# Nanobody replacements against a probable Fe(2+)-trafficking protein

The target was a probable Fe(2+)-trafficking protein from Psittacicella.

Target sequence: MTRMVFCQYLNKEAPGLPAQFYPGEIGKRIFENISAEAWAIWLKKQTMLVNEHHYNLMNLEHRKILEQAMVDFLFNGKDVTVKGYVAPEKEEQEQEQGEGRFKAL

Starting nanobody, numbered sequentially: QVQLVESGGALVQPGGSLRLSCAASGFTLPILTVRWYRQAPGKEREWVAGMKTVNSETSYEDSVKGRFTISRDDARNTVYLQMNSLKPEDTAVYYCNVYTERNYWGQGTQVTVSS

A model of the two together, with the target as the first chain:
Amino acid sequence: MTRMVFCQYLNKEAPGLPAQFYPGEIGKRIFENISAEAWAIWLKKQTMLVNEHHYNLMNLEHRKILEQAMVDFLFNGKDVTVKGYVAPEKEEQEQEQGEGRFKAL
Amino acid sequence: QVQLVESGGALVQPGGSLRLSCAASGFTLPILTVRWYRQAPGKEREWVAGMKTVNSETSYEDSVKGRFTISRDDARNTVYLQMNSLKPEDTAVYYCNVYTERNYWGQGTQVTVSS
């Protein structure tokens, strides 16, 4: 029996992941809200980012950059490009939008 | 305090139209998607329509495509479901859902399609 989730990336119901592959609270958020299809798309993007920027996954700073790119891609409607992606420096600006609760940041 | 308040449910005849509203208030985090679900008596709740707020991309369950339209009014913090060509099979309680980093649900509004 295939577990279905409403995929926040695809904007529709789709088969979810078989298990929580990414650790922590972010991983739980992905497991509950991202389809297997969307996860596969992200993994291809991640591989391209790692290859283009020569990220070292033993480097904590590089892992933080990749984690932010993941969240931006899967949830925040950001088109993470291989050549130009830089994590936002001031995340509070995305939460400061005042009156528009339906507006995207 | 977060609130979602649906309205607009009514008794209508087959072939009729109805517009549901969902007024949102009290949200401090960005709303990422808005959705409509419905639940008929004795059945599981089912997804009907969704919209991403970042680009207004919409999607629909197959049985309502071409008949239902999700939309929003950002100035009023309200999402709508326009339902046209209503059928008896559309009879259900309709629920609004909003996702930020978690799901929020309204109380539901009853739609009855009957001769």
């Amino acid at each position: 029996m295939t577990r279905m989730v409403f995929c926040q990336y695809l904007n529709k119901e789709a088969p979810g992941l078989p298990a929580q592959f990414y650790p922590g609270e972010i991983g739980k958020r992905i497991f509950e809200n991202i389809s297997a299809e969307a996860w596969a798309i992200w993994l291809k993007k991640q591989t391209m980012l790692v290859n283009e920027h020569h990220y070292n996954l033993m480097n904590l700073e590089h892992r933080k950059i990749l984690e932010q790119a993941m969240v931006d891609f899967l949830f925040n409607g950001k088109d993470v490009t291989v050549k130009g992606y830089v994590a936002p420096e001031k995340e509070e600006q995305e939460q400061e939008q005042g009156e528009g609760r339906f507006k995207a940041l | 305090q977060v609130q979602l308040v649906e309205s607009g449910g009514a008794l209508v005849q087959p072939g009729g139209s109805l517009r549901l509203s969902c007024a949102a208030s009290g949200f401090t985090l960005p709303i990422l998607t808005v959705r409509w679900y419905r639940q008929a008596p004795g059945k599981e709740r089912e997804w009907v329509a969704g919209m991403k707020t970042v680009n207004s991309e919409t999607s629909y369950e197959d049985s309502v495509k071409g008949r239902f339209t999700i939309s929003r009014d950002d100035a009023r913090n309200t999402v709508y479901l326009q339902m046209n060509s209503l059928k008896p099979e559309d009879t259900a309680v309709y629920y609004c859902n909003v996702y930020t980093e978690r799901n929020y649900w309204g109380q539901g509004t009853q739609v009855t399609v009957s001769s």

Nothing was measured in the laboratory, and all structures and binding outcomes are computed predictions.

## CDR2 and the start of CDR1

The first candidate carried G50H and S59R in CDR2. Gly50 had grazed target Asn11, while Ser59 had hydrogen-bonded to that residue, including its backbone. Predicted affinity fell sharply, and no reliable complex emerged. Two bulky side chains may have crowded a site suited to small ones.

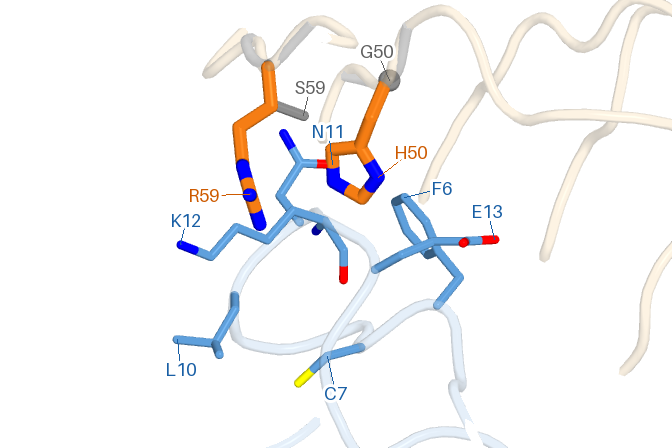
G50H and S59R overlaid on the earlier pose near target Asn11, with old side chains gray, new ones orange and target residues blue. In every panel, a dashed line is a polar contact in that particular model; a bond that most other predictions lack is treated as absent in the text.

Next came P30L and L32K in CDR1, with T53Y in CDR2. Pro30 had brushed the target's C-terminal tail, Leu32 had rested against target Phe75, and Thr53 against target Phe102. The candidate ranked far lower and could not be placed with confidence. A charged lysine plausibly suited Phe75 less well than leucine.

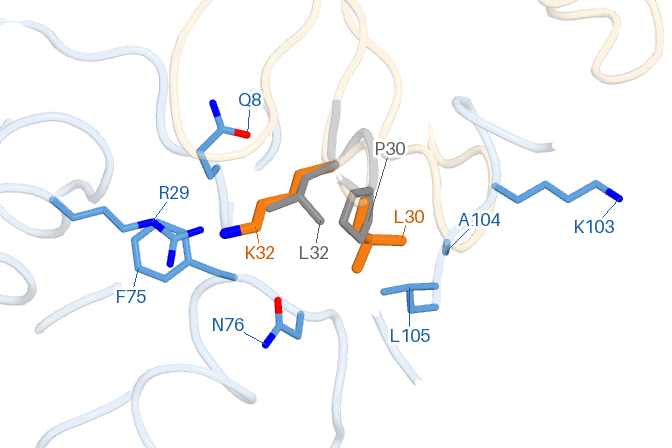
L32K and P30L overlaid on the earlier pose near target Phe75 and Leu105.

F27I and P30F altered CDR1, where Phe27 had made no lasting contact and Pro30 only slight ones. The predicted effect was strongly negative, leaving the pose uncertain. Such marginal contacts did not explain the loss, though the loop's shape may have changed.

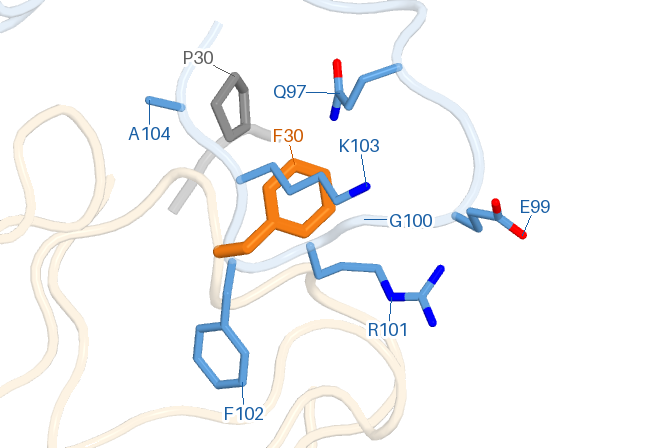
P30F overlaid on the earlier pose near target Arg101 and Phe102.

In CDR2, K52R was paired with V54I. Lys52 had hydrogen-bonded to the backbone of target Tyr9 and leaned on Asn11, and Val54 had met target Gly77 and Ala104. Predicted binding was much weaker, with no dependable pose. Both replacements preserved chemistry but added bulk, suggesting a tight fit at one site or both.

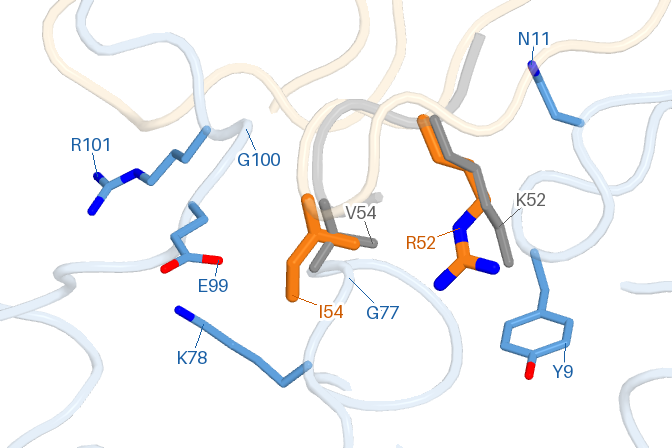
K52R and V54I near target Tyr9, Asn11 and Gly77.

## Around target Gln8 and Asn11

Another candidate combined L29Y and P30A with Y99Q in CDR3. Leu29 and Pro30 had skimmed the target's tail, whereas Tyr99 had lain against target Gln8 and Asn33 and hydrogen-bonded to target Arg29 and Asn33. It scored far below the running best, without a settled pose. Glutamine can form hydrogen bonds but lacks the ring's broad surface, which may have mattered.

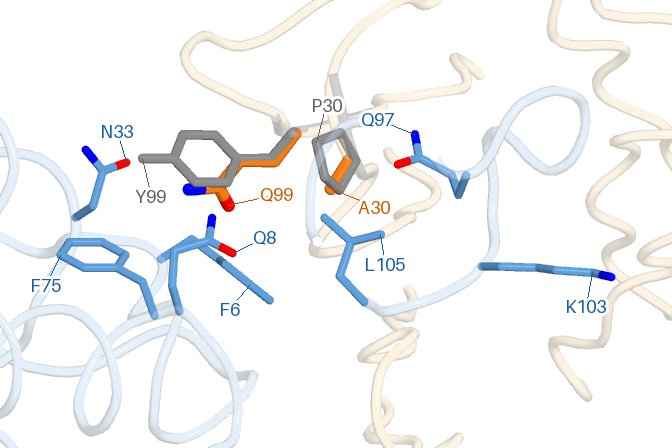
Y99Q and P30A overlaid on the earlier pose near target Gln8, Asn33 and Gln97.

P30T and E57T replaced the lightly engaged proline and a CDR2 glutamate whose backbone had hydrogen-bonded to target Asn11. Predicted affinity fell, and the binding geometry was unresolved. Threonine retains the same backbone groups, so any harm at position 57 was probably indirect.

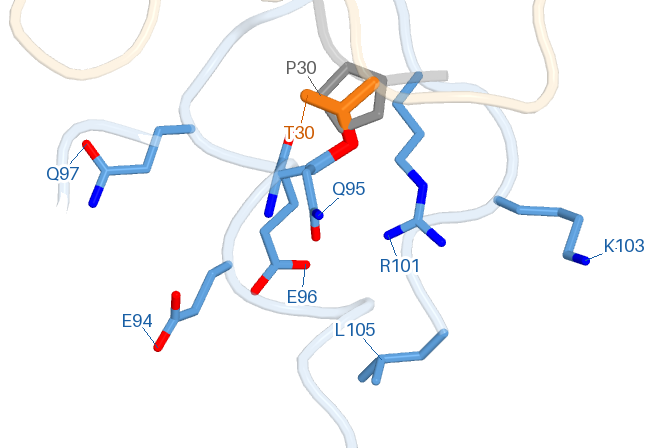
P30T near target Gln97, Arg101 and Leu105.

K52V and E57Y changed two residues that had formed hydrogen bonds, to target Tyr9 and Asn11 respectively. This pair ranked much lower and gave no trustworthy complex. Valine cannot donate a side-chain hydrogen bond. Together with the arginine candidate, this hinted that lysine's particular reach and amino group suited the site.

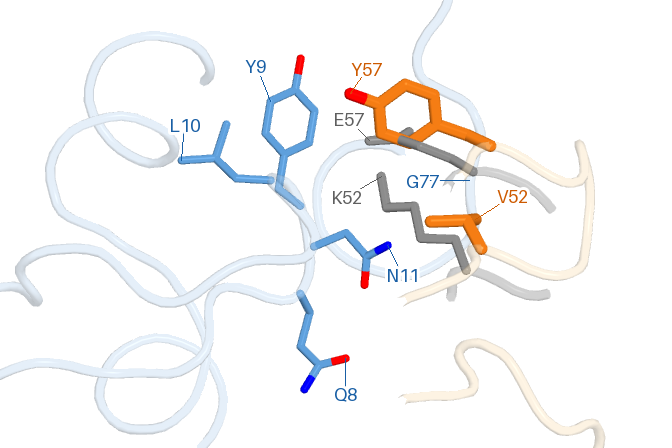
K52V and E57Y near target Tyr9 and Asn11.

T53V and S56G both lay in CDR2, where Thr53 had touched target Phe102 and Ser56 had had no regular partner. The predicted effect was positive, and this candidate became the running best. Neither new residue contacted the target consistently, and binder Tyr99 lost its hydrogen bond to target Asn33. The contacts did not account for the gain, although glycine might have eased the loop's turn.

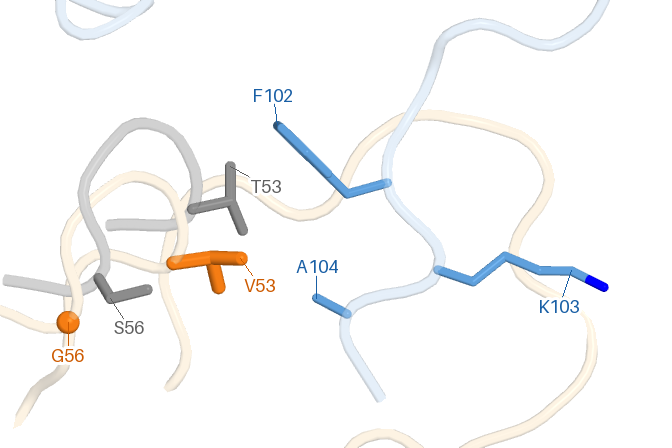
T53V and S56G near target Phe102, Lys103 and Ala104.

On that background came T33A, G50Q and V53G. Thr33 in CDR1 had pressed against target Gln8 and hydrogen-bonded to it, Gly50 had grazed target Asn11, and Val53 had lacked a stable contact. Predicted binding was far weaker, and no convincing pose was found. Alanine removed the hydroxyl, while glutamine, like histidine earlier, may have been too large for position 50.

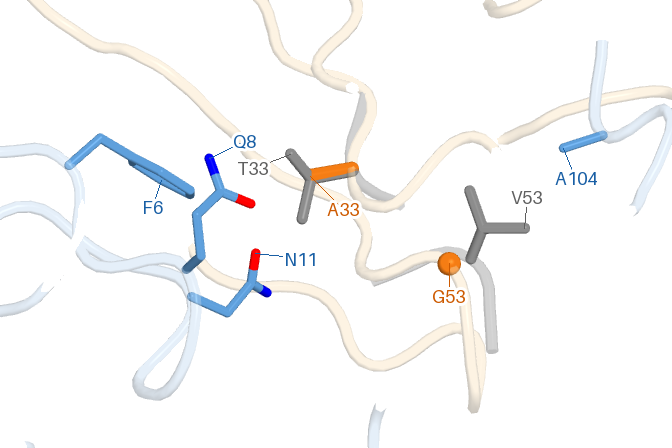
V53G and T33A overlaid on the earlier pose near target Gln8 and Ala104.

T33S, V34A and E57K followed. Thr33 and Glu57 had engaged target Gln8 and Asn11, while Val34 no longer held any target residue. The result scored well below the running best, with its placement in doubt. Serine kept a hydroxyl, but the missing methyl group, a smaller residue at 34 or the charge reversal at 57 could each have been costly.

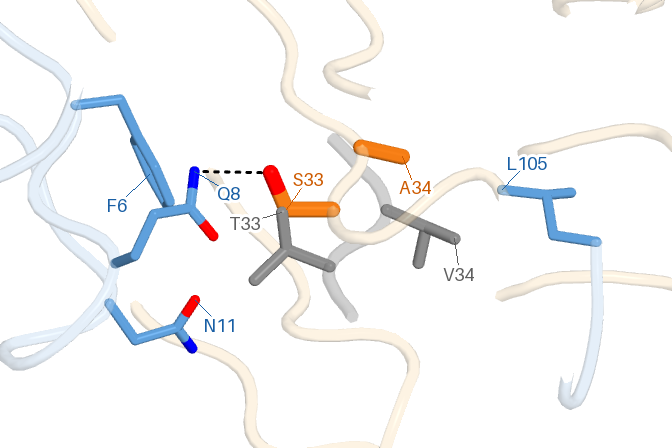
T33S and V34A near target Phe6, Gln8 and Asn11.

## CDR1 and its neighbors

L29I was combined with L32K. Leu29 had been free of steady contacts, and Leu32 had only brushed target Arg29, Phe75 and Asn76. Predicted affinity dropped steeply, with no credible pose. As in the earlier candidate carrying L32K, lysine may have been a poor neighbor for the aromatic ring and the positive arginine.

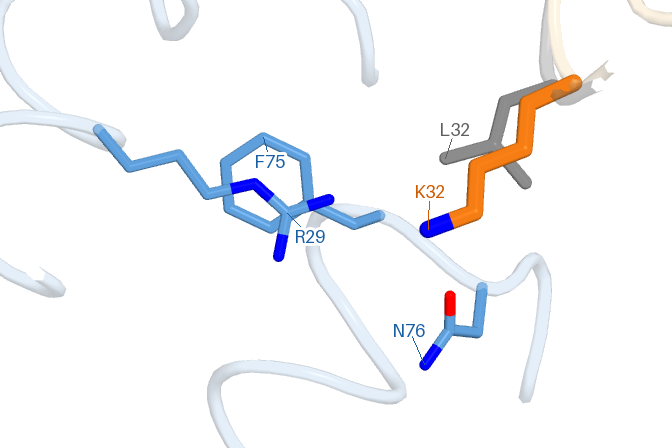
L32K overlaid on the earlier pose near target Arg29, Phe75 and Asn76.

L29D, P30D and V34F replaced three residues without persistent target contacts. The candidate ranked far lower and was not docked reliably. Every candidate lacking Pro30 had lost ground, consistent with proline bracing CDR1, although it was never replaced alone.

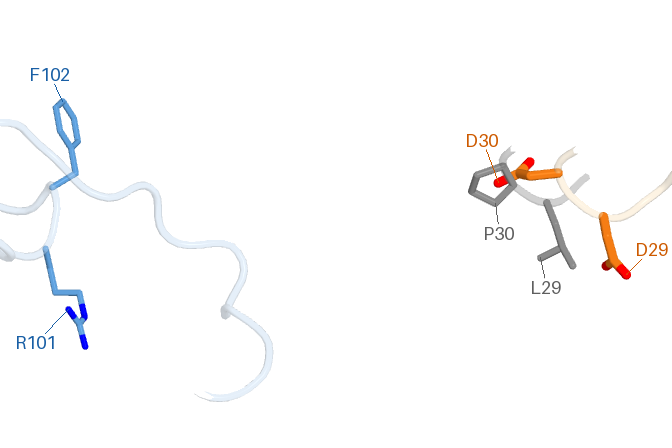
P30D and L29D near target Arg101 and Phe102.

The next set was L29E, T33N and E57K. Leu29 had had no regular partner, while Thr33 and Glu57 had hydrogen-bonded to target Gln8 and Asn11. The predicted effect was markedly negative, and the pose was indeterminate. Asparagine, like alanine and serine, may have failed to reproduce threonine's compact, branched fit, though E57K was again a competing explanation.

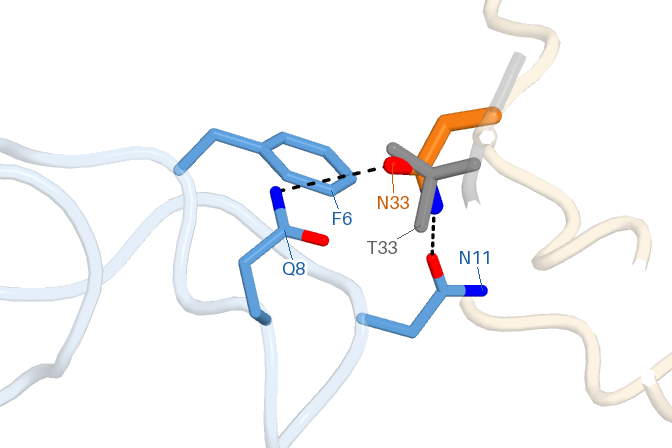
T33N near target Phe6, Gln8 and Asn11.

L32I came with M51N in CDR2. Leu32 had made glancing contacts around target Phe75, and Met51 with target Asn11. Predicted binding was much stronger, making this the running best. Ile32 sat against Phe75, while Asn51 still only skimmed Asn11. Binder Thr33 gained contact with target Phe6 and Tyr99 recovered its hydrogen bond to target Asn33, though Lys52 stopped resting on target Tyr9. Isoleucine's branching may have seated CDR1 better, but the two replacements were not separated.

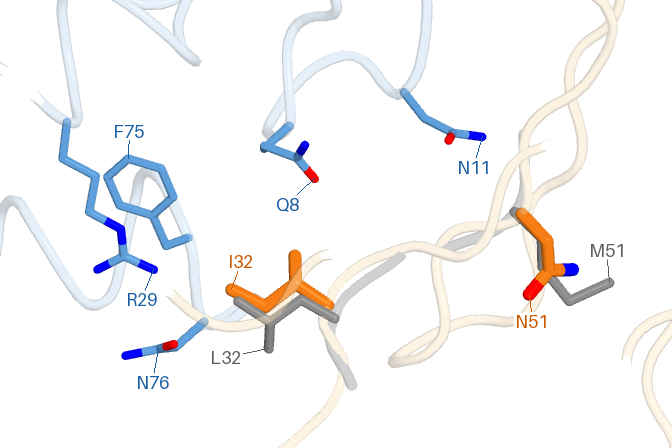
L32I and M51N near target Phe75 and Asn11.

## CDR3 beside target Arg29

E101V and R102E changed CDR3, where Glu101 had lightly touched target Arg29 and Arg102 had had no stable partner. The candidate scored far below the running best and yielded no assured pose. These sparse contacts offered little explanation.

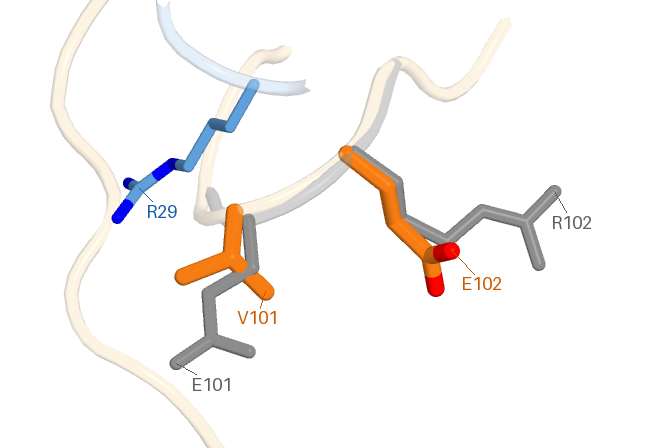
E101V and R102E overlaid on the earlier pose near target Arg29.

L29E, V34M and E101V were tried together. Of the old residues, only Glu101 had regularly approached the target, at Arg29. Predicted affinity rose, and all three were kept. Glu29 and Met34 made no lasting contacts and Val101 still grazed Arg29, so the gain was probably indirect. L29E and E101V were evidently tolerable here, which cast suspicion on their earlier companions, particularly R102E.

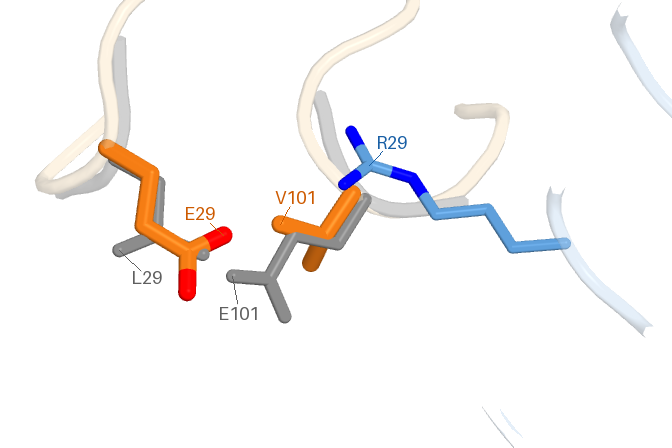
E101V and L29E with target Arg29.

## The whole interface

This last candidate was the overall best, carrying L29E, L32I, V34M, M51N, T53V, S56G and E101V. It ranked far higher than the start, with a confidently modelled interface.

Final sequence: QVQLVESGGALVQPGGSLRLSCAASGFTEPIITMRWYRQAPGKEREWVAGNKVVNGETSYEDSVKGRFTISRDDARNTVYLQMNSLKPEDTAVYYCNVYTVRNYWGQGTQVTVSS

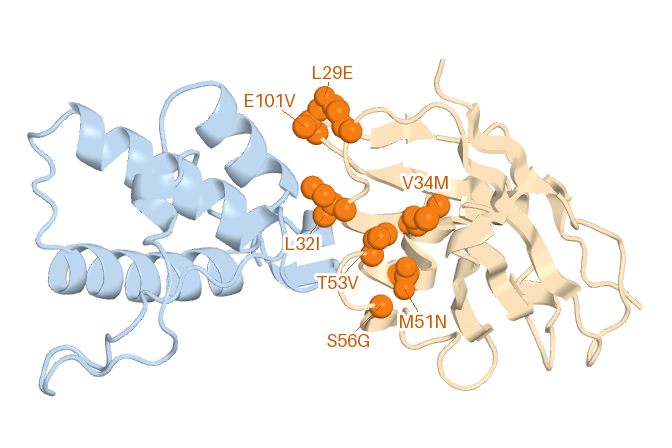
The final complex, with the target pale blue, the binder pale orange and side chains that differ from the start shown as orange spheres.

The predictions favored a binder centered on the target's Phe6 to Glu13 stretch, its helical Arg29, Asn33 and Phe75, and nearby Gly77. The initial contacts with the C-terminal tail appeared dispensable.

On the binder, the preferred pattern placed a branched hydrophobic residue at 32 against Phe75, and threonine at 33 against Phe6 and Gln8. Arg35 and framework Trp47 also covered Phe6, and Val54 met Gly77. Lys52 hydrogen-bonded to the backbone of target Tyr9, while Ser59 and the Glu57 backbone held target Asn11. Position 99 offered an aromatic ring with a hydroxyl to target Gln8, Arg29, Asn33 and Phe75, supported by a backbone hydrogen bond from Thr100 to Arg29.

The predictions disfavored lysine at 32, bulk at 50 or 59, an acid at 102, and replacement of Pro30, Thr33, Lys52, Glu57 or Tyr99. Because every candidate carried several replacements, these cautions are inferences from combinations.